# Mutating a minibinder against a DUF4178 protein

The binder covers a largely acidic surface of strands and loops on a DUF4178 domain-containing protein from Candidatus Uhrbacteria, with two aromatic side chains lying among the carboxylates. All structures and binding outcomes here are computed predictions, and none comes from an experiment.

Target sequence: MTISEVVEALQNDQAIVVGDTTFQPRGFDAVRLETNETIYWAVAKSGNWLSIDPEADEIIMFEDIDEELEPEDDTVVYGGQDYEFSYEGSATMKSEDGEDITLTFQEFESSTGYLIRLTDNENAGEKKVSVGSKLTEDELQMA

Starting binder, 71 residues: MTPAERLKKVRYFFALLGHSVERSLKKAEKEGGPLREFEFEKDGEPLPAPVDDETFENLKELVKKFLEENQ

Predicted structure:
Amino acid sequence: MTISEVVEALQNDQAIVVGDTTFQPRGFDAVRLETNETIYWAVAKSGNWLSIDPEADEIIMFEDIDEELEPEDDTVVYGGQDYEFSYEGSATMKSEDGEDITLTFQEFESSTGYLIRLTDNENAGEKKVSVGSKLTEDELQMA
Amino acid sequence: MTPAERLKKVRYFFALLGHSVERSLKKAEKEGGPLREFEFEKDGEPLPAPVDDETFENLKELVKKFLEENQ
Repeated sequence: MTISEVVEALQNDQAIVVGDTTFQPRGFDAVRLETNETIYWAVAKSGNWLSIDPEADEIIMFEDIDEELEPEDDTVVYGGQDYEFSYEGSATMKSEDGEDITLTFQEFESSTGYLIRLTDNENAGEKKVSVGSKLTEDELQMA
Repeated sequence: MTPAERLKKVRYFFALLGHSVERSLKKAEKEGGPLREFEFEKDGEPLPAPVDDETFENLKELVKKFLEENQ
């Protein structure tokens, strides 16, 4: 599947297959970056989630982990690997009630292509640590 | 704020700009859309145009905000 086809499927509450695992959507959000670019976040019933940028042909599968990770200089250490700072920014999205939610995030990348995203939702007092990797289109199929 | 902390803040801001520029280049490569040329010169040579018009205007506003907030 193309990345744009993935967005369309998930936006219409249709499941996809990632590798050999079914991704059953239970949430789908448009996210506006401070650069005025729009990306999409989809959450599966399993709790895994996708960060999807169809304009850049980028899709990342994330898993939230129960860790408190703090960067030291430009580096986060996790699972015996160093993740170097990639970029940071802020984003806005709509809640189910139509209220604006503002998030900040930092993204780090390992030499093997794994990602850590630190997300802070100050409105809810929630901080998340997510670990993920980029997917290719051949890993993506309609369910 | 220490000089090191100020430098880190500037580096992180440029990382955000660079990410948006890279995204614009991927979009243009995929779709073949027009890219904005910078009119800056170096040694009499014009610099290449790395972004589309929408990205350029968005980044210009973002730079303006950054300068206002970090006087």

The binder lays helix 1 across this surface. Its Arg11, Tyr12, Ala15 and His19 meet the target region around Asp74, Phe85, Tyr87 and Glu88. Further along the helix, Arg23, Lys26, Lys27 and Lys30 face the target stretch from Asp53 to Asp57. Binder Leu16 and Ser20, with Asn58 and Leu62 of helix 2, cover target Glu34 to Glu37.

Each variant is made from the best design so far, the incumbent, and compared with it. The starting binder is the first incumbent.

## K27R

The predicted affinity of the K27R variant comes out far behind the incumbent's. Binder Lys27, on helix 1, rests against target Glu55 and forms a salt bridge with it. Arginine keeps the charge, yet the variant has no reliable docked position. Its broader guanidinium group may fit poorly beside this loop, though there are no new contacts to confirm that. Lys27 stays.

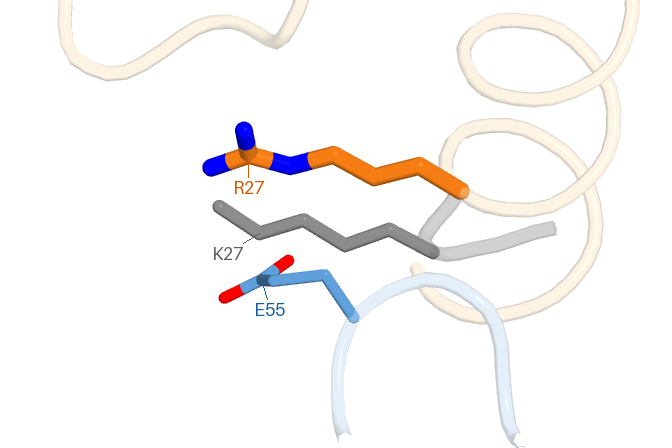
K27R near target Glu55, with the old side chain in gray, the new one in orange and target residues in blue. Dashes in these pictures mark polar contacts in a single prediction; the discussion ignores those that don't recur across predictions.

## K30Y

With K30Y, binding is expected to decrease sharply. Binder Lys30, late in helix 1, hydrogen-bonds to the backbone of target Pro54 and lies against Asp57 in a salt bridge. With tyrosine, the binder cannot be placed with confidence. One plausible reading is that a bulky, rigid ring is hard to accommodate at this acidic loop. The mutation is dropped.

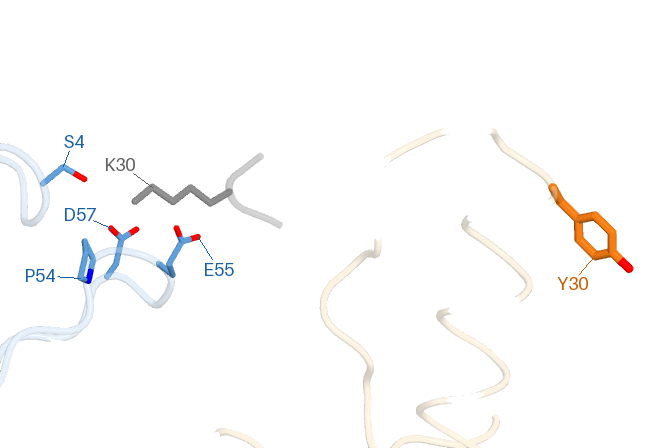
K30Y, with the variant laid onto the earlier design's pose, near target Ser4, Pro54, Glu55 and Asp57.

## Y12W

Against the incumbent, Y12W is predicted to be much worse. Binder Tyr12, on helix 1, hydrogen-bonds to target Asp74 and nestles against Asp74, Phe85 and Glu88. The tryptophan variant yields no trustworthy pose. Tryptophan is larger and lacks the hydroxyl, so the site probably depends on tyrosine's shape, its polar tip or both. Tyr12 is retained.

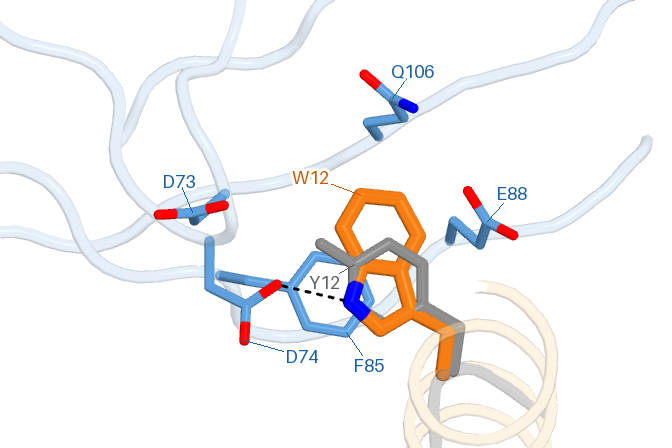
Y12W among target Asp73, Asp74, Phe85, Glu88 and Gln106.

## R23L

Following R23L, the modelled complex is far less stable. Binder Arg23, on helix 1, lies against target Glu37, Asp53 and Glu55, with a salt bridge to Asp53. The leucine variant has no well-defined placement on the target. A shorter, uncharged side chain offers these carboxylates no partner, which likely explains the loss. The incumbent stands.

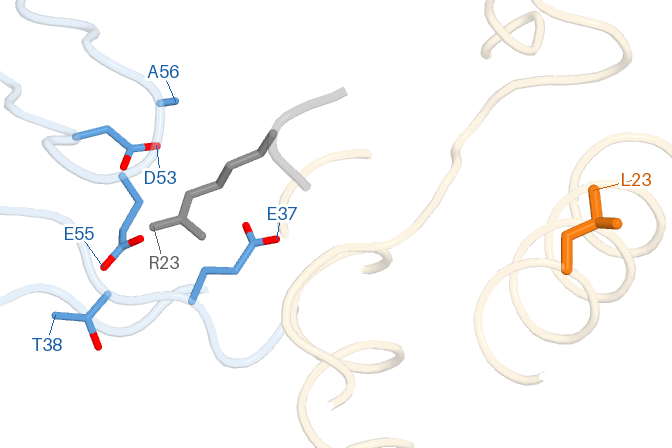
R23L, with the variant laid onto the earlier design's pose, near target Glu37, Asp53 and Glu55.

## P46V

P46V is a predicted improvement. Position 46 sits in the binder's strand 2, and neither residue makes lasting contact with the target, so the interface does not explain the gain. Valine favors strands and restores the backbone NH that proline lacks, which may steady the binder's own fold. This variant becomes the incumbent.

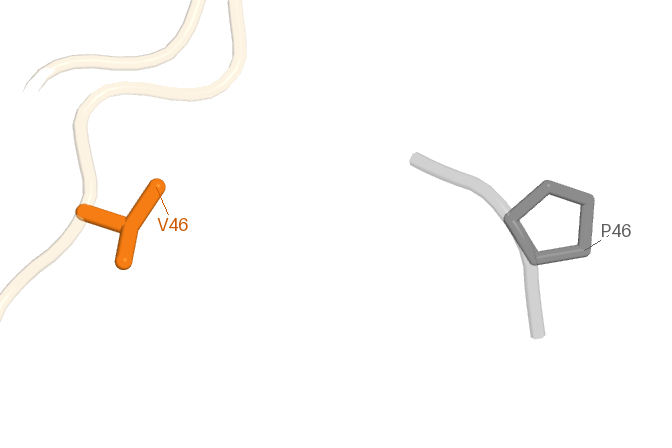
P46V, with the old binder laid onto the new pose and no target residue close enough to draw.

## L25Q

Computed binding after L25Q is greatly improved. Position 25 is on the binder's helix 1, but neither leucine nor glutamine consistently touches the target. Elsewhere on the helix, binder Lys8 gains a salt bridge with target Asp74. The polar replacement may alter how the helix sits, although one distant contact is an incomplete explanation for so large a gain. L25Q joins P46V in the incumbent.

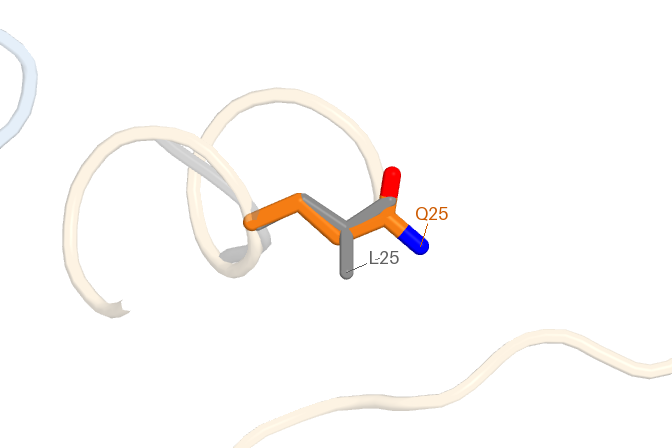
L25Q, with no target residue near enough to draw.

## K60R

The predicted affinity of the K60R variant comes out about even with the incumbent's. Binder position 60, on helix 2, has no stable target contact with either residue. Exchanging one positive side chain for another appears to matter little here, and the mutation is not kept.

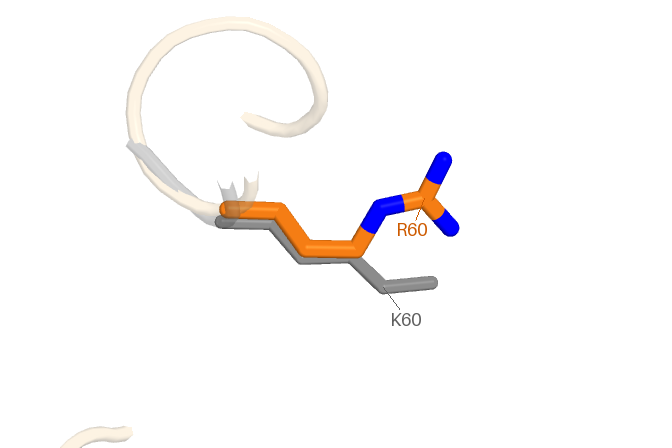
K60R, with no target residue within drawing range.

## A15M

With A15M, binding is expected to fall a long way. Binder Ala15, on helix 1, sits against target Tyr87, whereas methionine reaches to Phe85 instead. Binder Arg23 also gains a hydrogen bond to the backbone of target Thr38, and binder Lys26 loses a like-charge encounter with target Lys134.

Both of those changes look favorable on paper, yet they do not rescue the variant. The likely reading is that a small side chain lets the helix sit close to Tyr87 and a long one disturbs that seating. Ala15 stays.

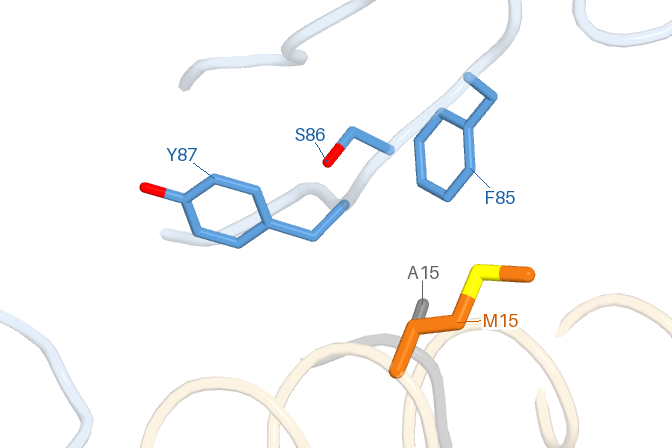
A15M beside target Phe85, Ser86 and Tyr87.

## P48R

Compared with the incumbent, P48R is predicted to bind better. Neither residue at this position in the binder's strand 2 holds a target contact, so the cause is uncertain. Removing another proline may help the strand, and added positive charge may suit the acidic target from a distance. The incumbent now carries L25Q/P46V/P48R.

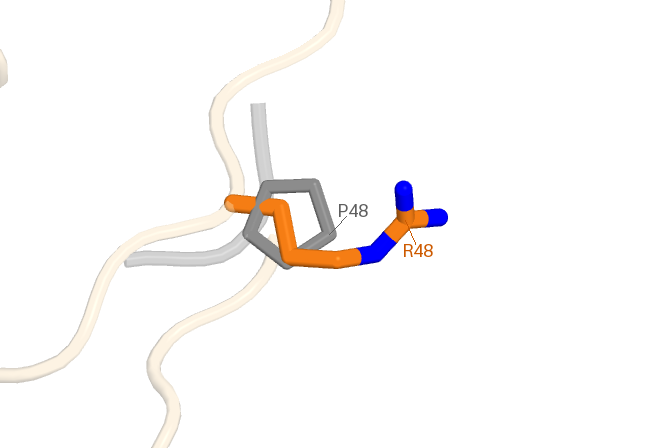
P48R, with no target residue close enough to show.

## F14V

Following F14V, the modelled complex is about equally stable. Binder position 14, on helix 1, makes no persistent target contact before or after. Binder Leu62 picks up contact with target Thr35, while binder Lys27 loses its salt bridge to target Glu55. These shifts either offset each other or count for little, which suggests that losing this bridge alone would not explain K27R. The incumbent keeps Phe14.

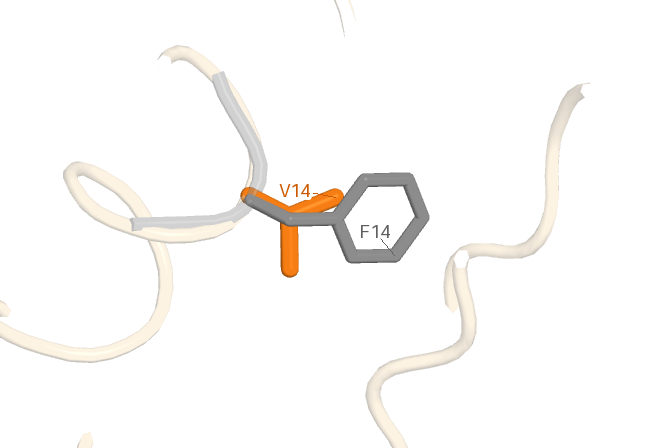
F14V, with no target residue near enough to appear.

## G18N

G18N is predicted to be a neutral change. Neither glycine nor asparagine at this helix 1 position engages the target steadily. The neighboring binder His19 loses its hydrogen bond to target Tyr87, apparently at little cost. The mutation is set aside.

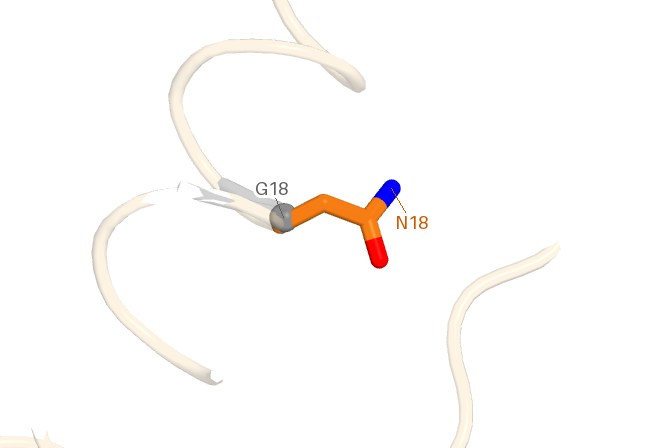
G18N, with no target residue close enough to draw.

## L16R

Computed binding after L16R is greatly reduced. Binder Leu16, on helix 1, rests on target Glu34 and Thr35. Arginine keeps Glu34 but leaves Thr35, touches Gly89, forms salt bridges with Glu34 and Glu88, and hydrogen-bonds to the Glu88 backbone. On helix 2, binder Asn58 comes against target Thr35 and loses its hydrogen bond to Asn36.

New salt bridges are therefore no guarantee of a better prediction, even on an acidic target. Leucine probably supplies a compact nonpolar fit at Thr35 that the charged contacts cannot replace. Leu16 remains.

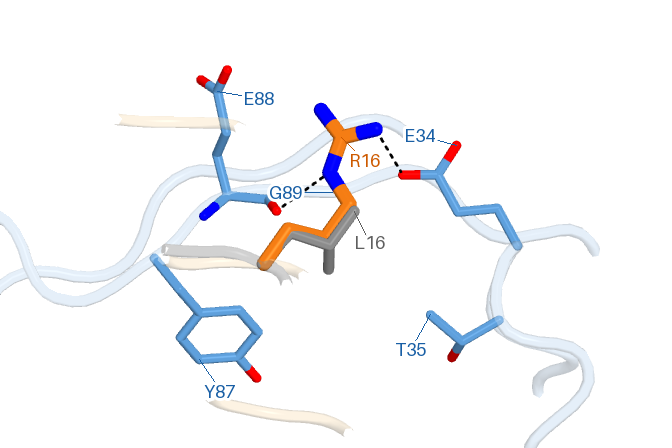
L16R among target Glu34, Thr35, Tyr87, Glu88 and Gly89.

## K64E

The predicted affinity of the K64E variant roughly matches the incumbent's. Binder position 64, on helix 2, forms no regular target contact with either charge. That the reversal is tolerated suggests that where a charge sits matters more than the binder's net charge. It is not carried forward.

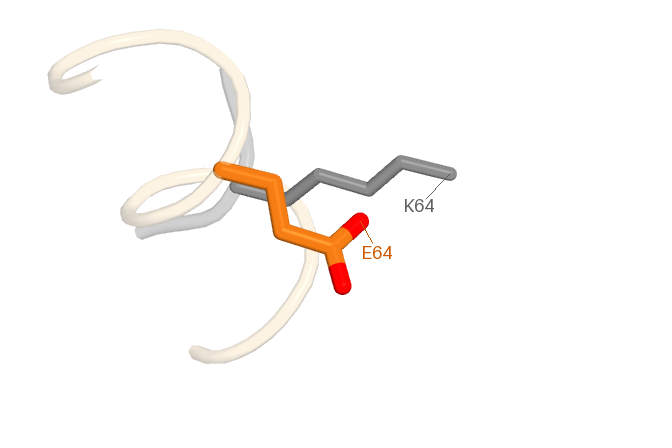
K64E, with no target residue within drawing range.

## E45M

With E45M, binding is expected to stay about level. Neither residue at this position in the binder's strand 2 keeps contact with the target, and removing a negative charge brings no evident benefit. As with G18N, the hydrogen bond from binder His19 to target Tyr87 disappears, again suggesting that it is dispensable. The incumbent is unchanged.

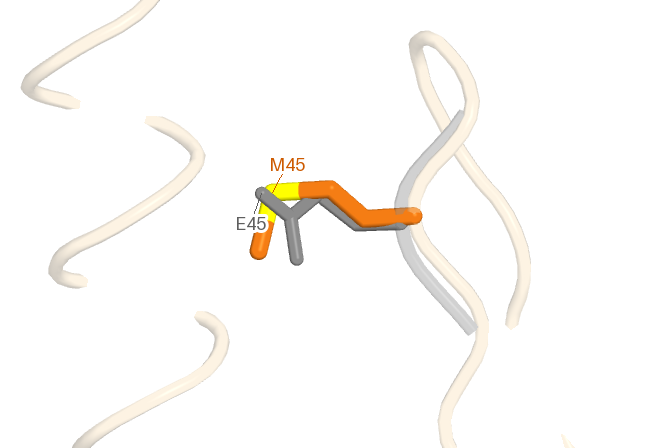
E45M, with no target residue near enough to show.

## K30N

Against the incumbent, K30N is predicted to be roughly equivalent. On helix 1, the binder gives up Lys30's salt bridge to target Asp57 and its hydrogen bond to the Pro54 backbone. Asparagine only grazes target Glu55, Ala56 and Asp57.

The lysine's contacts thus seem optional, and the K30Y result more likely reflects the ring's bulk than the missing charge. That inference is tentative because the two variants come from different incumbents. With nothing gained, Lys30 stays.

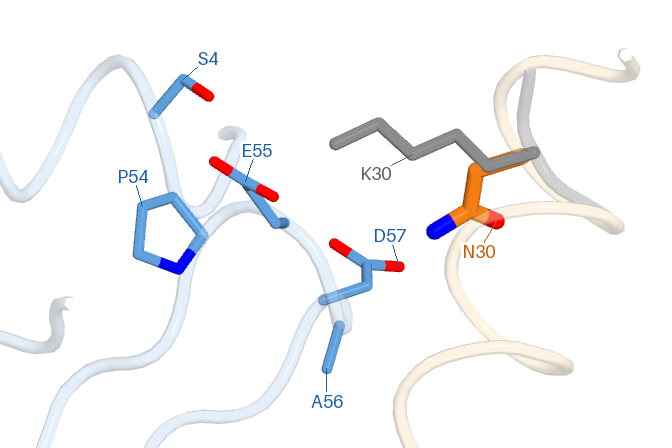
K30N near target Pro54, Glu55, Ala56 and Asp57.

## R23A

Following R23A, the modelled complex is much less stable. In this incumbent, binder Arg23 on helix 1 forms salt bridges with both Glu37 and Asp53 of the target. Alanine touches only target Ala56. Binder Ser20 also loses its hydrogen bond to target Glu37, and binder Lys27 its salt bridge to target Glu55. Relief of the like-charge pairing between binder Lys26 and target Lys134 does not compensate.

Leucine and alanine differ in size but both fare badly, which points to a need for arginine's charge and reach. Arg23 is retained.

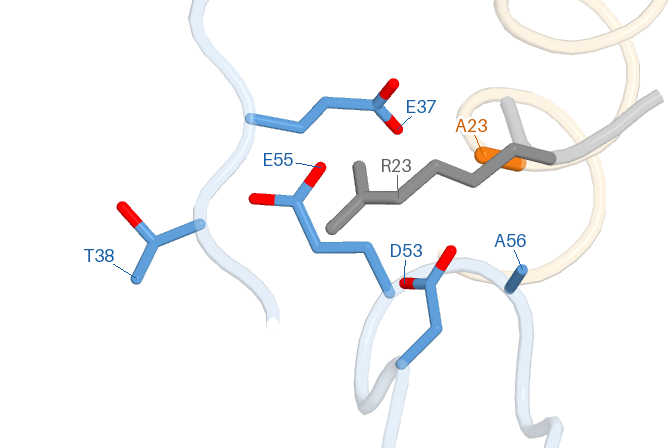
R23A near target Glu37, Thr38, Asp53, Glu55 and Ala56.

## E31D

E31D is predicted to make little difference. Binder position 31, late in helix 1, has no sustained target contact with either acid. Shortening the side chain keeps its charge and seems to disturb nothing of consequence. The mutation is not adopted.

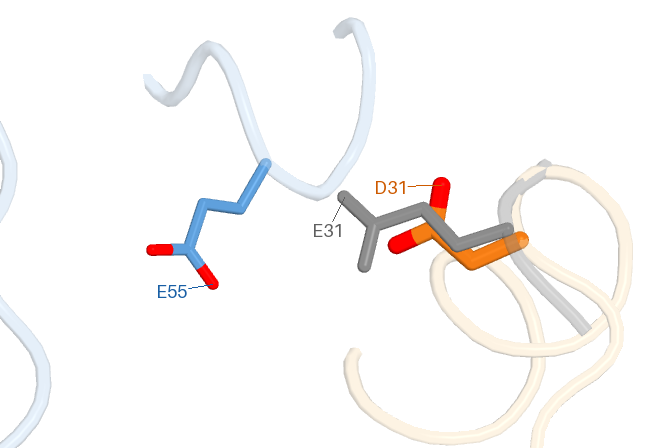
E31D, with target Glu55 shown.

## The resulting design

The best design is L25Q/P46V/P48R: MTPAERLKKVRYFFALLGHSVERSQKKAEKEGGPLREFEFEKDGEVLRAPVDDETFENLKELVKKFLEENQ

It is predicted to bind far better than the starting binder, and its interface is modelled with confidence. None of its three mutations makes steady target contact, so their benefit is presumably indirect. The original contacts largely persist, with binder Arg23 now also salt-bridged to target Glu37 and binder Lys26 to target Glu58.

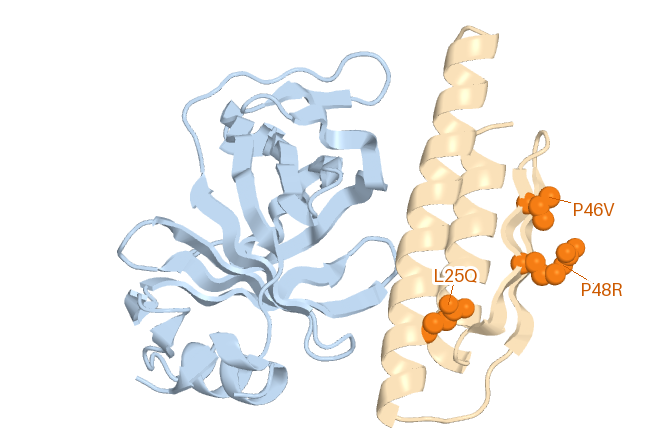
The final complex, with the target in pale blue, the binder in pale orange and the side chains that differ from the start as orange spheres.

## What this target wants from a binder

The predictions favor an interface carried by helix 1, with side chains closely matched to their sites. They favor tyrosine at binder position 12 against target Asp74 and Phe85, a small residue at 15 against Tyr87, and a compact nonpolar one at 16 over Glu34 and Thr35. At the other end of the patch, they favor arginine at binder position 23 between target Glu37 and Asp53, and lysine at 27 beside Glu55. Position 30 accepts lysine or the smaller, polar asparagine. Binder Arg11, His19, Ser20, Lys26, Asn58 and Leu62 complete the interface but are not tested by mutation.

The predictions disfavor tryptophan at 12, methionine at 15, arginine at 16 or 27, nonpolar residues at 23 and tyrosine at 30. They support preserving the contact face and seeking gains away from it, here with glutamine at 25 and with valine and arginine replacing the prolines of strand 2.